# Minibinder substitutions against an Aegilops tauschii bHLH protein

The target was a BHLH domain-containing protein from Aegilops tauschii subsp. strangulata.

Target sequence: MIHKAEREKHKRDLLNDLFSELGEMLEADRQTNGKACILTDTTRILRDLLSQLESLRKENSTLQNESHYVSRF

Starting binder sequence: SSPRERAIERLLSKAAQIEEEMIPLAVSEDDDEDLEEAVRGGSRLMGFVKELLPEEYEEYRKEAIKVAEELLKEAKSEKAKELLRRAIEELEN

Computed backbone of the complex, before any changes:
Amino acid sequence: MIHKAEREKHKRDLLNDLFSELGEMLEADRQTNGKACILTDTTRILRDLLSQLESLRKENSTLQNESHYVSRF
Amino acid sequence: SSPRERAIERLLSKAAQIEEEMIPLAVSEDDDEDLEEAVRGGSRLMGFVKELLPEEYEEYRKEAIKVAEELLKEAKSEKAKELLRRAIEELEN
């Protein structure tokens, strides 16, 4: 009796863990879909920010190369 | 299918595997309390399939009905029969 109850508890605990993970995936989908409708303009803004970050990344790489080159002299 | 879709399929398949062990066992042991909890878990599982794998929902639904109908033939208590009949009605609606 006790060992049966322990085995069933383990199966239910595993099942609840699986449901918790599935619930997190579902909630993430719902938040993304809701925000996609609201963030139509902000999607454009985000793309602009990512482009700016990439430009800054390239500028930093150029400045580091110039600094290294000057040090050699 | 995407890596995310494959992960969902794996989680749902594993949950289905657990339910396929628990529901028949509860029927065969004539344990109505375990059966009620297992059927409730099966209902949650079907809800996740419907939301996360809608293209596969009909296949899961048909298989769940088939299994419940076979178990209904084996159920001994009137409570167990009622739980299984309710589960079938929910899946058909």

Every structure and outcome here came from computation, and none from a laboratory measurement.

## Trial 1: A7Q+D34E+E59K

A7Q+D34E+E59K ranked far lower than the starting design, the first incumbent. Binder D34, in helix 2, had formed a salt bridge with target K4 while lying near the like-charged E8. Binder A7 and E59, in helices 1 and 3, had no steady target contacts. The variant could not be placed confidently, and the old contacts did not explain so large a drop.

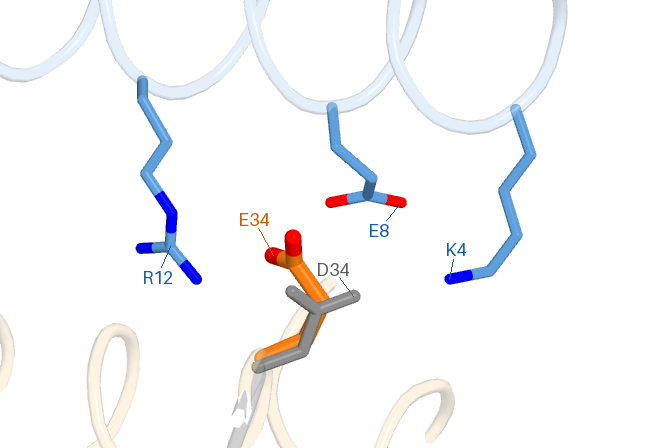
D34E is overlaid on the earlier pose near target K4, E8 and R12, with the old side chain gray, the new one orange and target residues blue. The close-ups each come from a single predicted structure, whose polar contacts are dashed; a bond that most other predictions lack is treated as absent in the text.

## Trial 2: L11A+F48R

L11A+F48R was predicted to impair binding severely. Binder L11, in helix 1, had rested against target E21 and L22, while F48, in helix 2, covered target F19, L22, G23 and L26. No reliable complex emerged. Shrinking the leucine and putting a charge on that nonpolar patch could each have been costly.

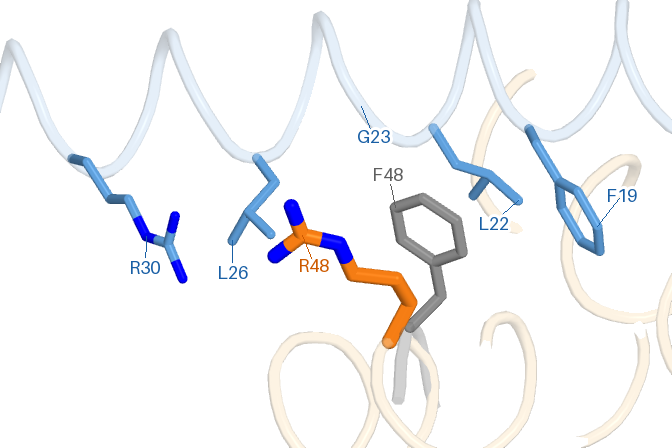
F48R is overlaid on the earlier pose beside target F19, L22, G23, L26 and R30.

## Trial 3: M22L+L25E+E59K

M22L+L25E+E59K ranked higher and became the incumbent. In binder helix 1, L25 had only grazed target E8, whereas E25 formed a salt bridge with target K11, although it also lay near E8's negative charge. Binder L22 kept methionine's contact with target K11 but lost that with R12, and K59 remained without a steady partner. The new charge pair was a plausible benefit, but its effect was not isolated.

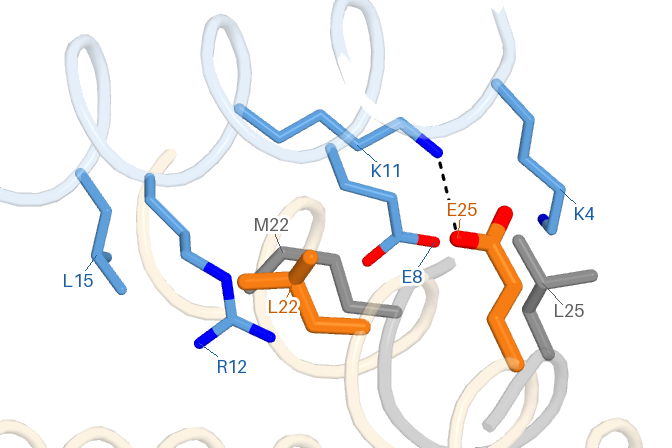
M22L and L25E are shown with target K4, E8, K11, R12 and L15.

## Trial 4: L22D+F48R

With L22D+F48R, the design ranked far worse. Binder L22 had leaned on target K11, and binder F48 on target F19, L22 and G23. The variant's placement was uncertain. Aspartate might in principle pair with lysine, but both substitutions traded nonpolar contact surface for charges that are costly to bury. F48R again had a companion, so its own cost remained unknown.

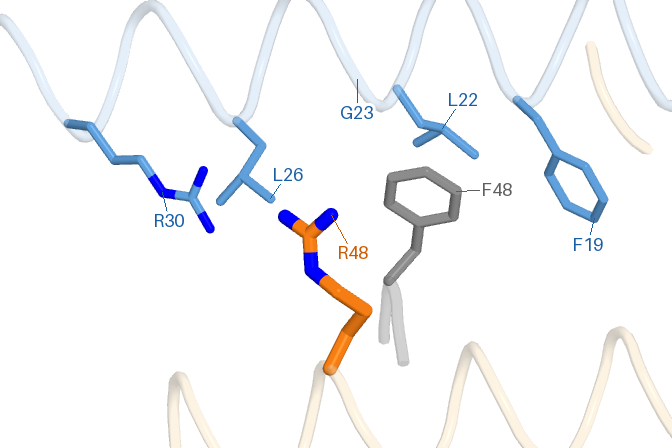
F48R is superposed on the earlier pose with target F19, L22, G23, L26 and R30.

## Trial 5: E37G+L52T

E37G+L52T ranked much lower, with no dependable binding pose. In binder helix 2, E37 had lain against target R12 and formed a salt bridge with it, and L52 had touched target L22 and L26. Glycine removed the acidic side chain and may have loosened the helix, while threonine brought a hydroxyl to a hydrophobic site. Either could have contributed.

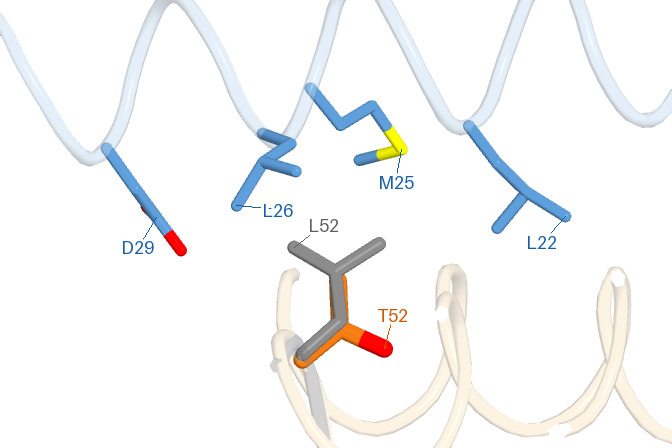
L52T is overlaid on the earlier pose near target L22, M25, L26 and D29.

## Trial 6: E21S+L22M

E21S+L22M ranked worse than the incumbent. Binder E21, in helix 1, had both nestled against target K11 and formed a salt bridge with it; serine offered only a hydrogen bond. Restoring methionine at binder position 22 preserved contact with that lysine, and binder E25 gained a salt bridge to target R7. The lost charge pair with K11 may have outweighed that gain, though methionine could also have mattered.

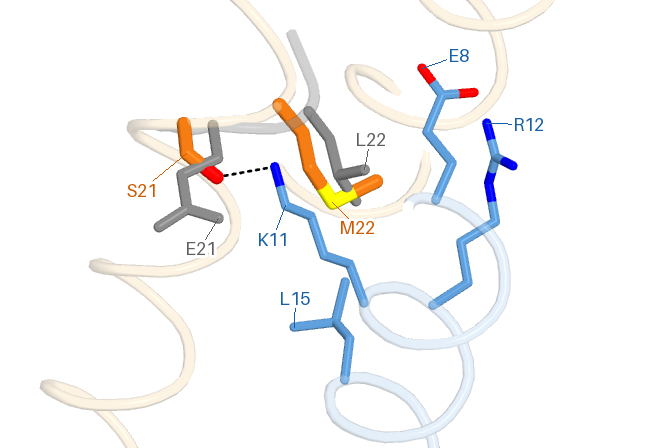
L22M and E21S are shown with target E8, K11, R12 and L15.

## Trial 7: A38N+L45I

A large fall in rank followed A38N+L45I. In binder helix 2, A38 had just brushed target R12, and L45 had sat against target F19. The new complex was too uncertain to interpret. Asparagine is larger than alanine and less suited to helices, while isoleucine branches nearer the backbone than leucine and may have fitted the aromatic ring less well.

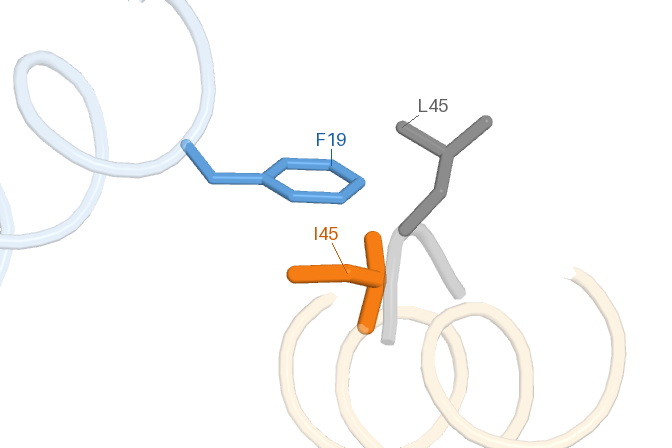
L45I is superposed on the earlier pose next to target F19.

## Trial 8: I8M+L22A

I8M+L22A was predicted to weaken binding greatly, and it gave no trustworthy pose. Both sites were in binder helix 1, where I8 had touched target M25 and L22 had touched target K11. Methionine exchanged a compact, branched side chain for a flexible one. Alanine was probably too short to cover the lysine's hydrocarbon stem as leucine and methionine had.

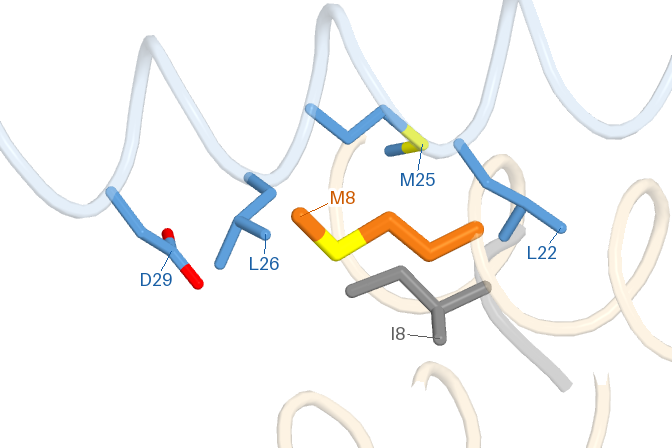
I8M is overlaid on the earlier pose with target L22, M25, L26 and D29.

## Trial 9: K14A+A15M+L45A

K14A+A15M+L45A ranked far below the incumbent. Binder K14 had lain along target L18, binder A15 had skimmed target L15, L18 and F19, and binder L45 had met target F19. No convincing arrangement was found. The new alanines removed side-chain surface from this hydrophobic stretch, and methionine may have crowded the space between them instead of compensating.

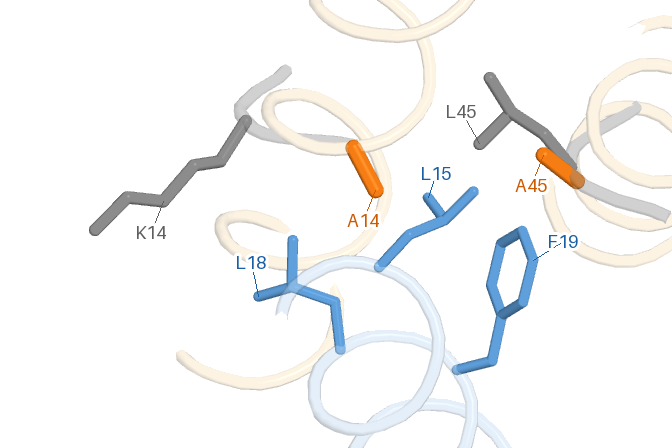
K14A and L45A are overlaid on the earlier pose near target L15, L18 and F19.

## Trial 10: E19Y+E37M

The E19Y+E37M variant ranked much worse and could not be positioned reliably. Binder E19, in helix 1, had touched target L15, while binder E37 had paired with target R12. Tyrosine might have suited a leucine neighbour chemically yet been too bulky. Methionine, like glycine earlier, could not maintain the salt bridge, although neither loss was tested alone.

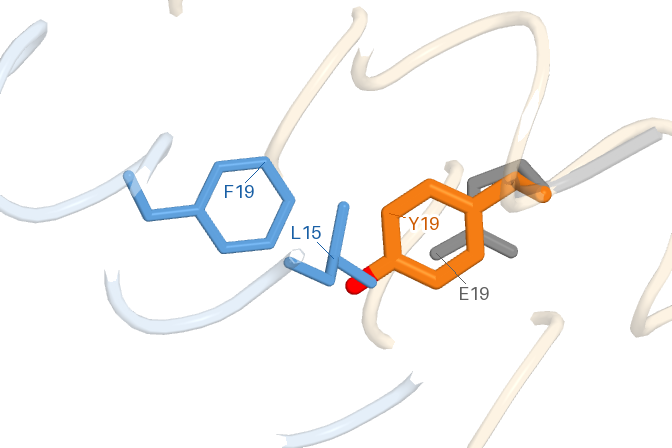
E19Y is superposed on the earlier pose beside target L15 and F19.

## Trial 11: K14Y+I18L

Predicted binding was greatly impaired by K14Y+I18L. In binder helix 1, K14 had contacted target L18, and I18 had fitted among target K11, L14 and L15. The variant had no well-defined pose. Both replacements could offer nonpolar contact, so a mismatch in shape, from the rigid ring or the shifted branch, was a possible explanation.

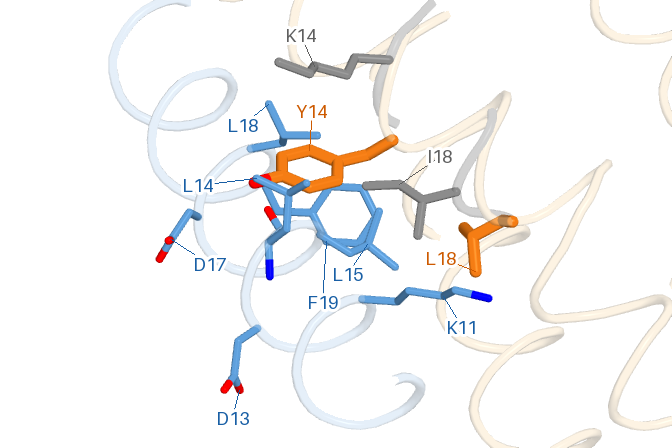
I18L and K14Y are overlaid on the earlier pose with target K11, D13, L14, L15, D17, L18 and F19.

## Trial 12: D34E+L52V

D34E+L52V was predicted to improve binding and was carried forward. Binder E34 kept the arrangement D34 had in the incumbent, bridging to target R12 near the like-charged E8. Binder L52 had touched target L22 and L26, whereas V52 met L26 and loop residue L39, with a backbone-to-backbone hydrogen bond to the latter.

The pose also shifted. Binder E5 gained contact with target L39 and hydrogen bonds to T40, including its backbone, while binder E51 lost contact with target L26. Engaging the loop plausibly helped, but neither substitution could be credited alone. Valine resembles the threonine of trial 5 in shape but lacks its hydroxyl, which may suit these leucines better.

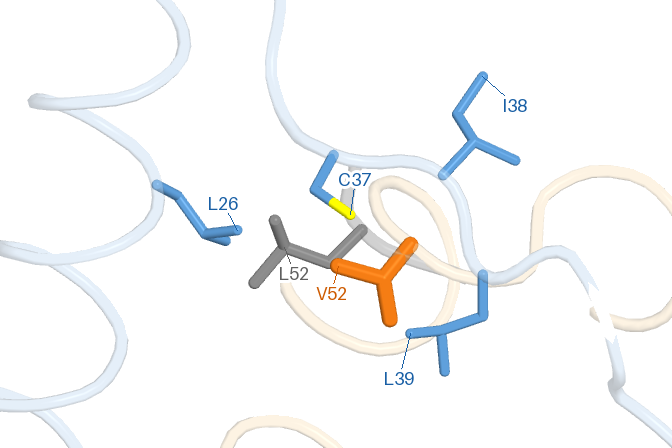
L52V is shown with target L26, C37, I38 and L39, with the old binder laid onto the new pose.

## Trial 13: A38Y+Y60V

A38Y+Y60V ranked far lower than the new incumbent. Binder Y60, in helix 3, had lain across target L49 and L53, and binder A38 had made only glancing contact with target R12. The resulting placement was unreliable. Valine probably could not span the leucines as the ring had, while tyrosine at position 38 may have needed more room than was available.

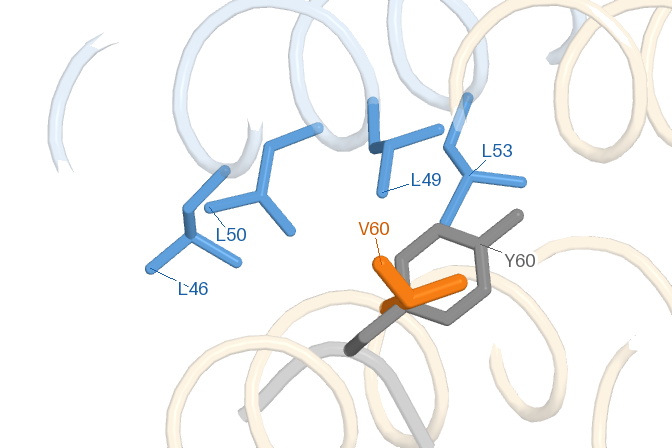
Y60V is overlaid on the earlier pose near target L46, L49, L50 and L53.

## Trial 14: A7Q+V49A

A7Q+V49A ranked better and replaced the incumbent. Binder A7 had only grazed target M25; the longer glutamine settled against it and hydrogen-bonded to target E21. In binder helix 2, V49A gave up a marginal contact with target L49. Elsewhere, binder A16, E20 and I23 gained contacts with target Q52, S55 and L56, respectively, while binder S13 lost its hydrogen bonds to target Q52 and binder A15 lost contact with target L18.

Glutamine's reach and polar tip offered a plausible explanation, though V49A might also have helped. All three substitutions from trial 1 were now in the incumbent, suggesting that their effects depended on the surrounding sequence.

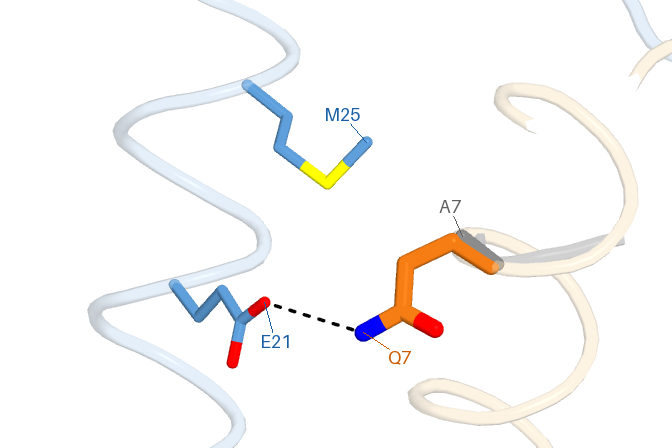
A7Q is shown with target E21 and M25.

## Trial 15: R44Y+V67I

R44Y+V67I brought a steep drop in rank, and the complex was uncertain. Binder R44, in helix 2, had flanked target F19, and V67, in helix 3, had fitted against target L53 and L56. Tyrosine replaced a flexible, charged chain with a rigid ring, and isoleucine added bulk. Either might have disturbed a close fit.

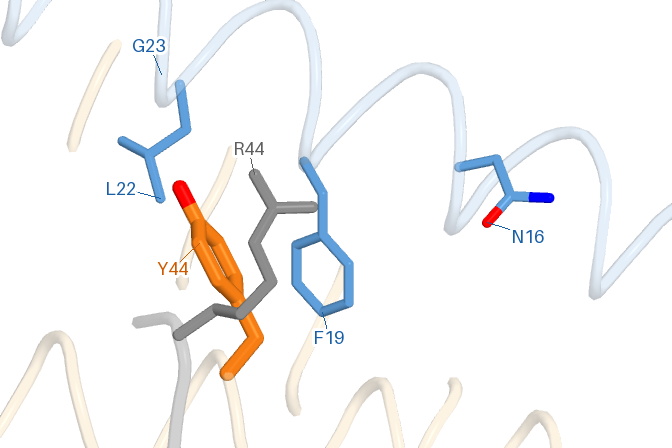
R44Y is shown with target N16, F19, L22 and G23.

## Trial 16: F48W+E56K+V67I

For F48W+E56K+V67I, the prediction was much poorer binding, without a credible pose. Binder F48 had covered target F19, L22, G23 and L26. In binder helix 3, E56 had touched target T42 and L46, and V67 had touched target L53 and L56. Tryptophan and isoleucine could have overfilled their sites, and lysine reversed an interface charge. V67I appeared in both this setback and the previous one, but never alone.

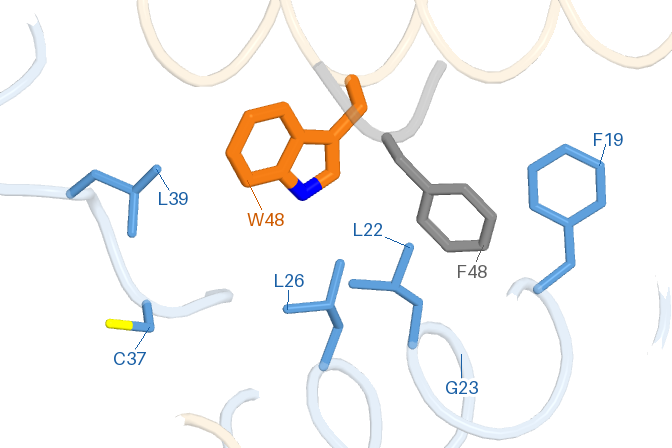
F48W is overlaid on the earlier pose with target F19, L22, G23, L26, C37 and L39.

## Trial 17: L11M+E51K

L11M+E51K ranked far worse and left the binder's position unresolved. Binder L11 had contacted target E21 and L22, while E51, in binder helix 2, had formed a salt bridge with target R30 and touched A36. Lysine would replace that attraction with repulsion, a plausible cost, although methionine's different shape could also have contributed.

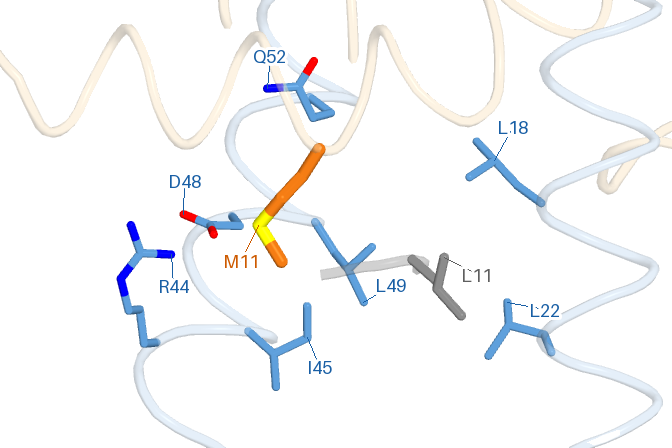
L11M is superposed on the earlier pose near target L18, L22, R44, I45, D48, L49 and Q52.

## Trial 18: L11A+L22D+E25A

The rank fell sharply with L11A+L22D+E25A, and no secure pose remained. Binder L11 had supported target E21 and L22, while binder L22 and E25 had engaged target K11 through nonpolar contact and a salt bridge. E25A removed that bridge along with the possible repulsion from target E8. Any relief was apparently outweighed by the combined losses along helix 1.

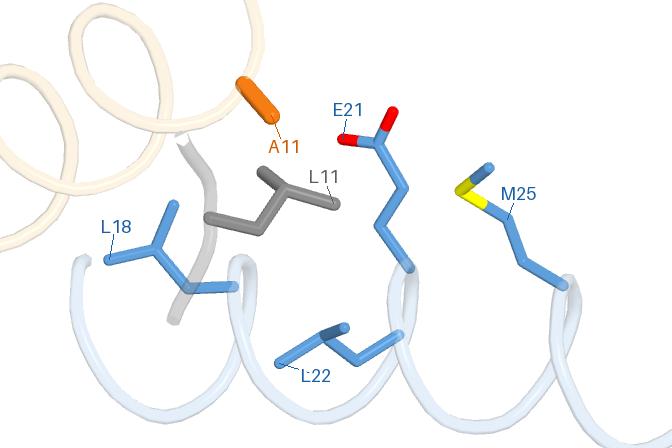
L11A is overlaid on the earlier pose with target L18, E21, L22 and M25.

## Trial 19: L22F+A38V+E74Q

L22F+A38V+E74Q ranked much lower, with an uncertain complex. Binder L22 had touched target K11, binder A38 had no steady target partner, and E74, in binder helix 3, had met target Q64. Phenylalanine may have been too bulky beside the lysine, and valine favors helices less than alanine does. The contacts gave no clear reason for glutamine to hurt.

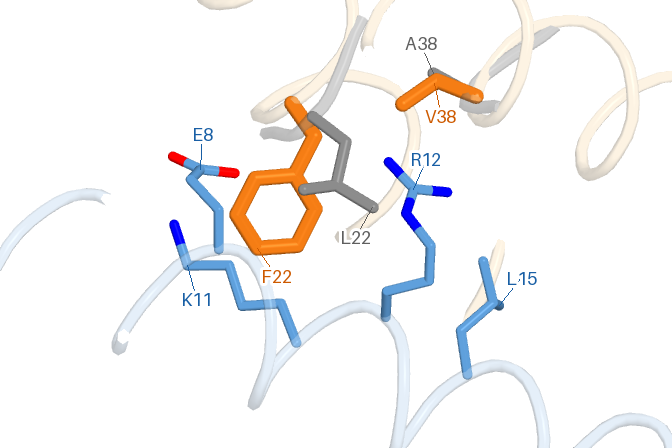
L22F and A38V are overlaid on the earlier pose near target E8, K11, R12 and L15.

## The final design and what the predictions favored

The best design came from trial 14 and carried A7Q+M22L+L25E+D34E+V49A+L52V+E59K. It ranked far higher than the starting design, and its predicted interface was confident.

Final binder sequence: SSPRERQIERLLSKAAQIEEELIPEAVSEDDDEELEEAVRGGSRLMGFAKEVLPEEYEKYRKEAIKVAEELLKEAKSEKAKELLRRAIEELEN

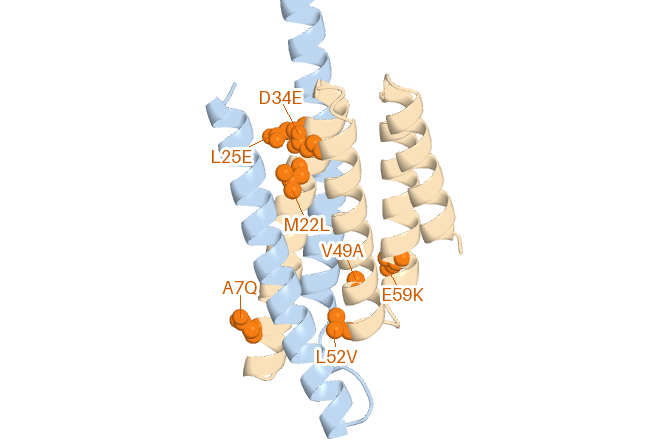
The whole final complex is shown with the target pale blue, the binder pale orange and side chains that differ from the start as orange spheres.

The predictions favored closely fitted nonpolar side chains over the target's hydrophobic surfaces. Binder I8, L11, I18, L45 and F48 together covered the stretch from target L14 to L26. Binder V52 and E5 engaged the loop around target L39 and T40, adding hydrogen bonds. Binder Y60, V67 and L71 met the helix bearing target L49, L53 and L56, and K59 now touched target L50.

Around these surfaces, the favored design placed acids opposite basic residues: binder E21 and E25 at target K11, E29 at target K4, E51 at target R30 and E70 at target R57. Binder R4 paired with target D29, Q7 offered a hydrogen bond to target E21, and a medium-sized aliphatic residue at binder position 22 lay against target K11.

The predictions argued against charge at binder position 48, removing or reversing the acids at 21, 37 and 51, trimming the hydrophobic contact residues at 11, 22, 45 and 60, and adding bulk at 15, 38, 48 or 67. Because substitutions were always combined, these remained inferences about individual positions. Even conservative exchanges accompanied large drops, so this target appeared to favor matching shape as well as matching chemistry.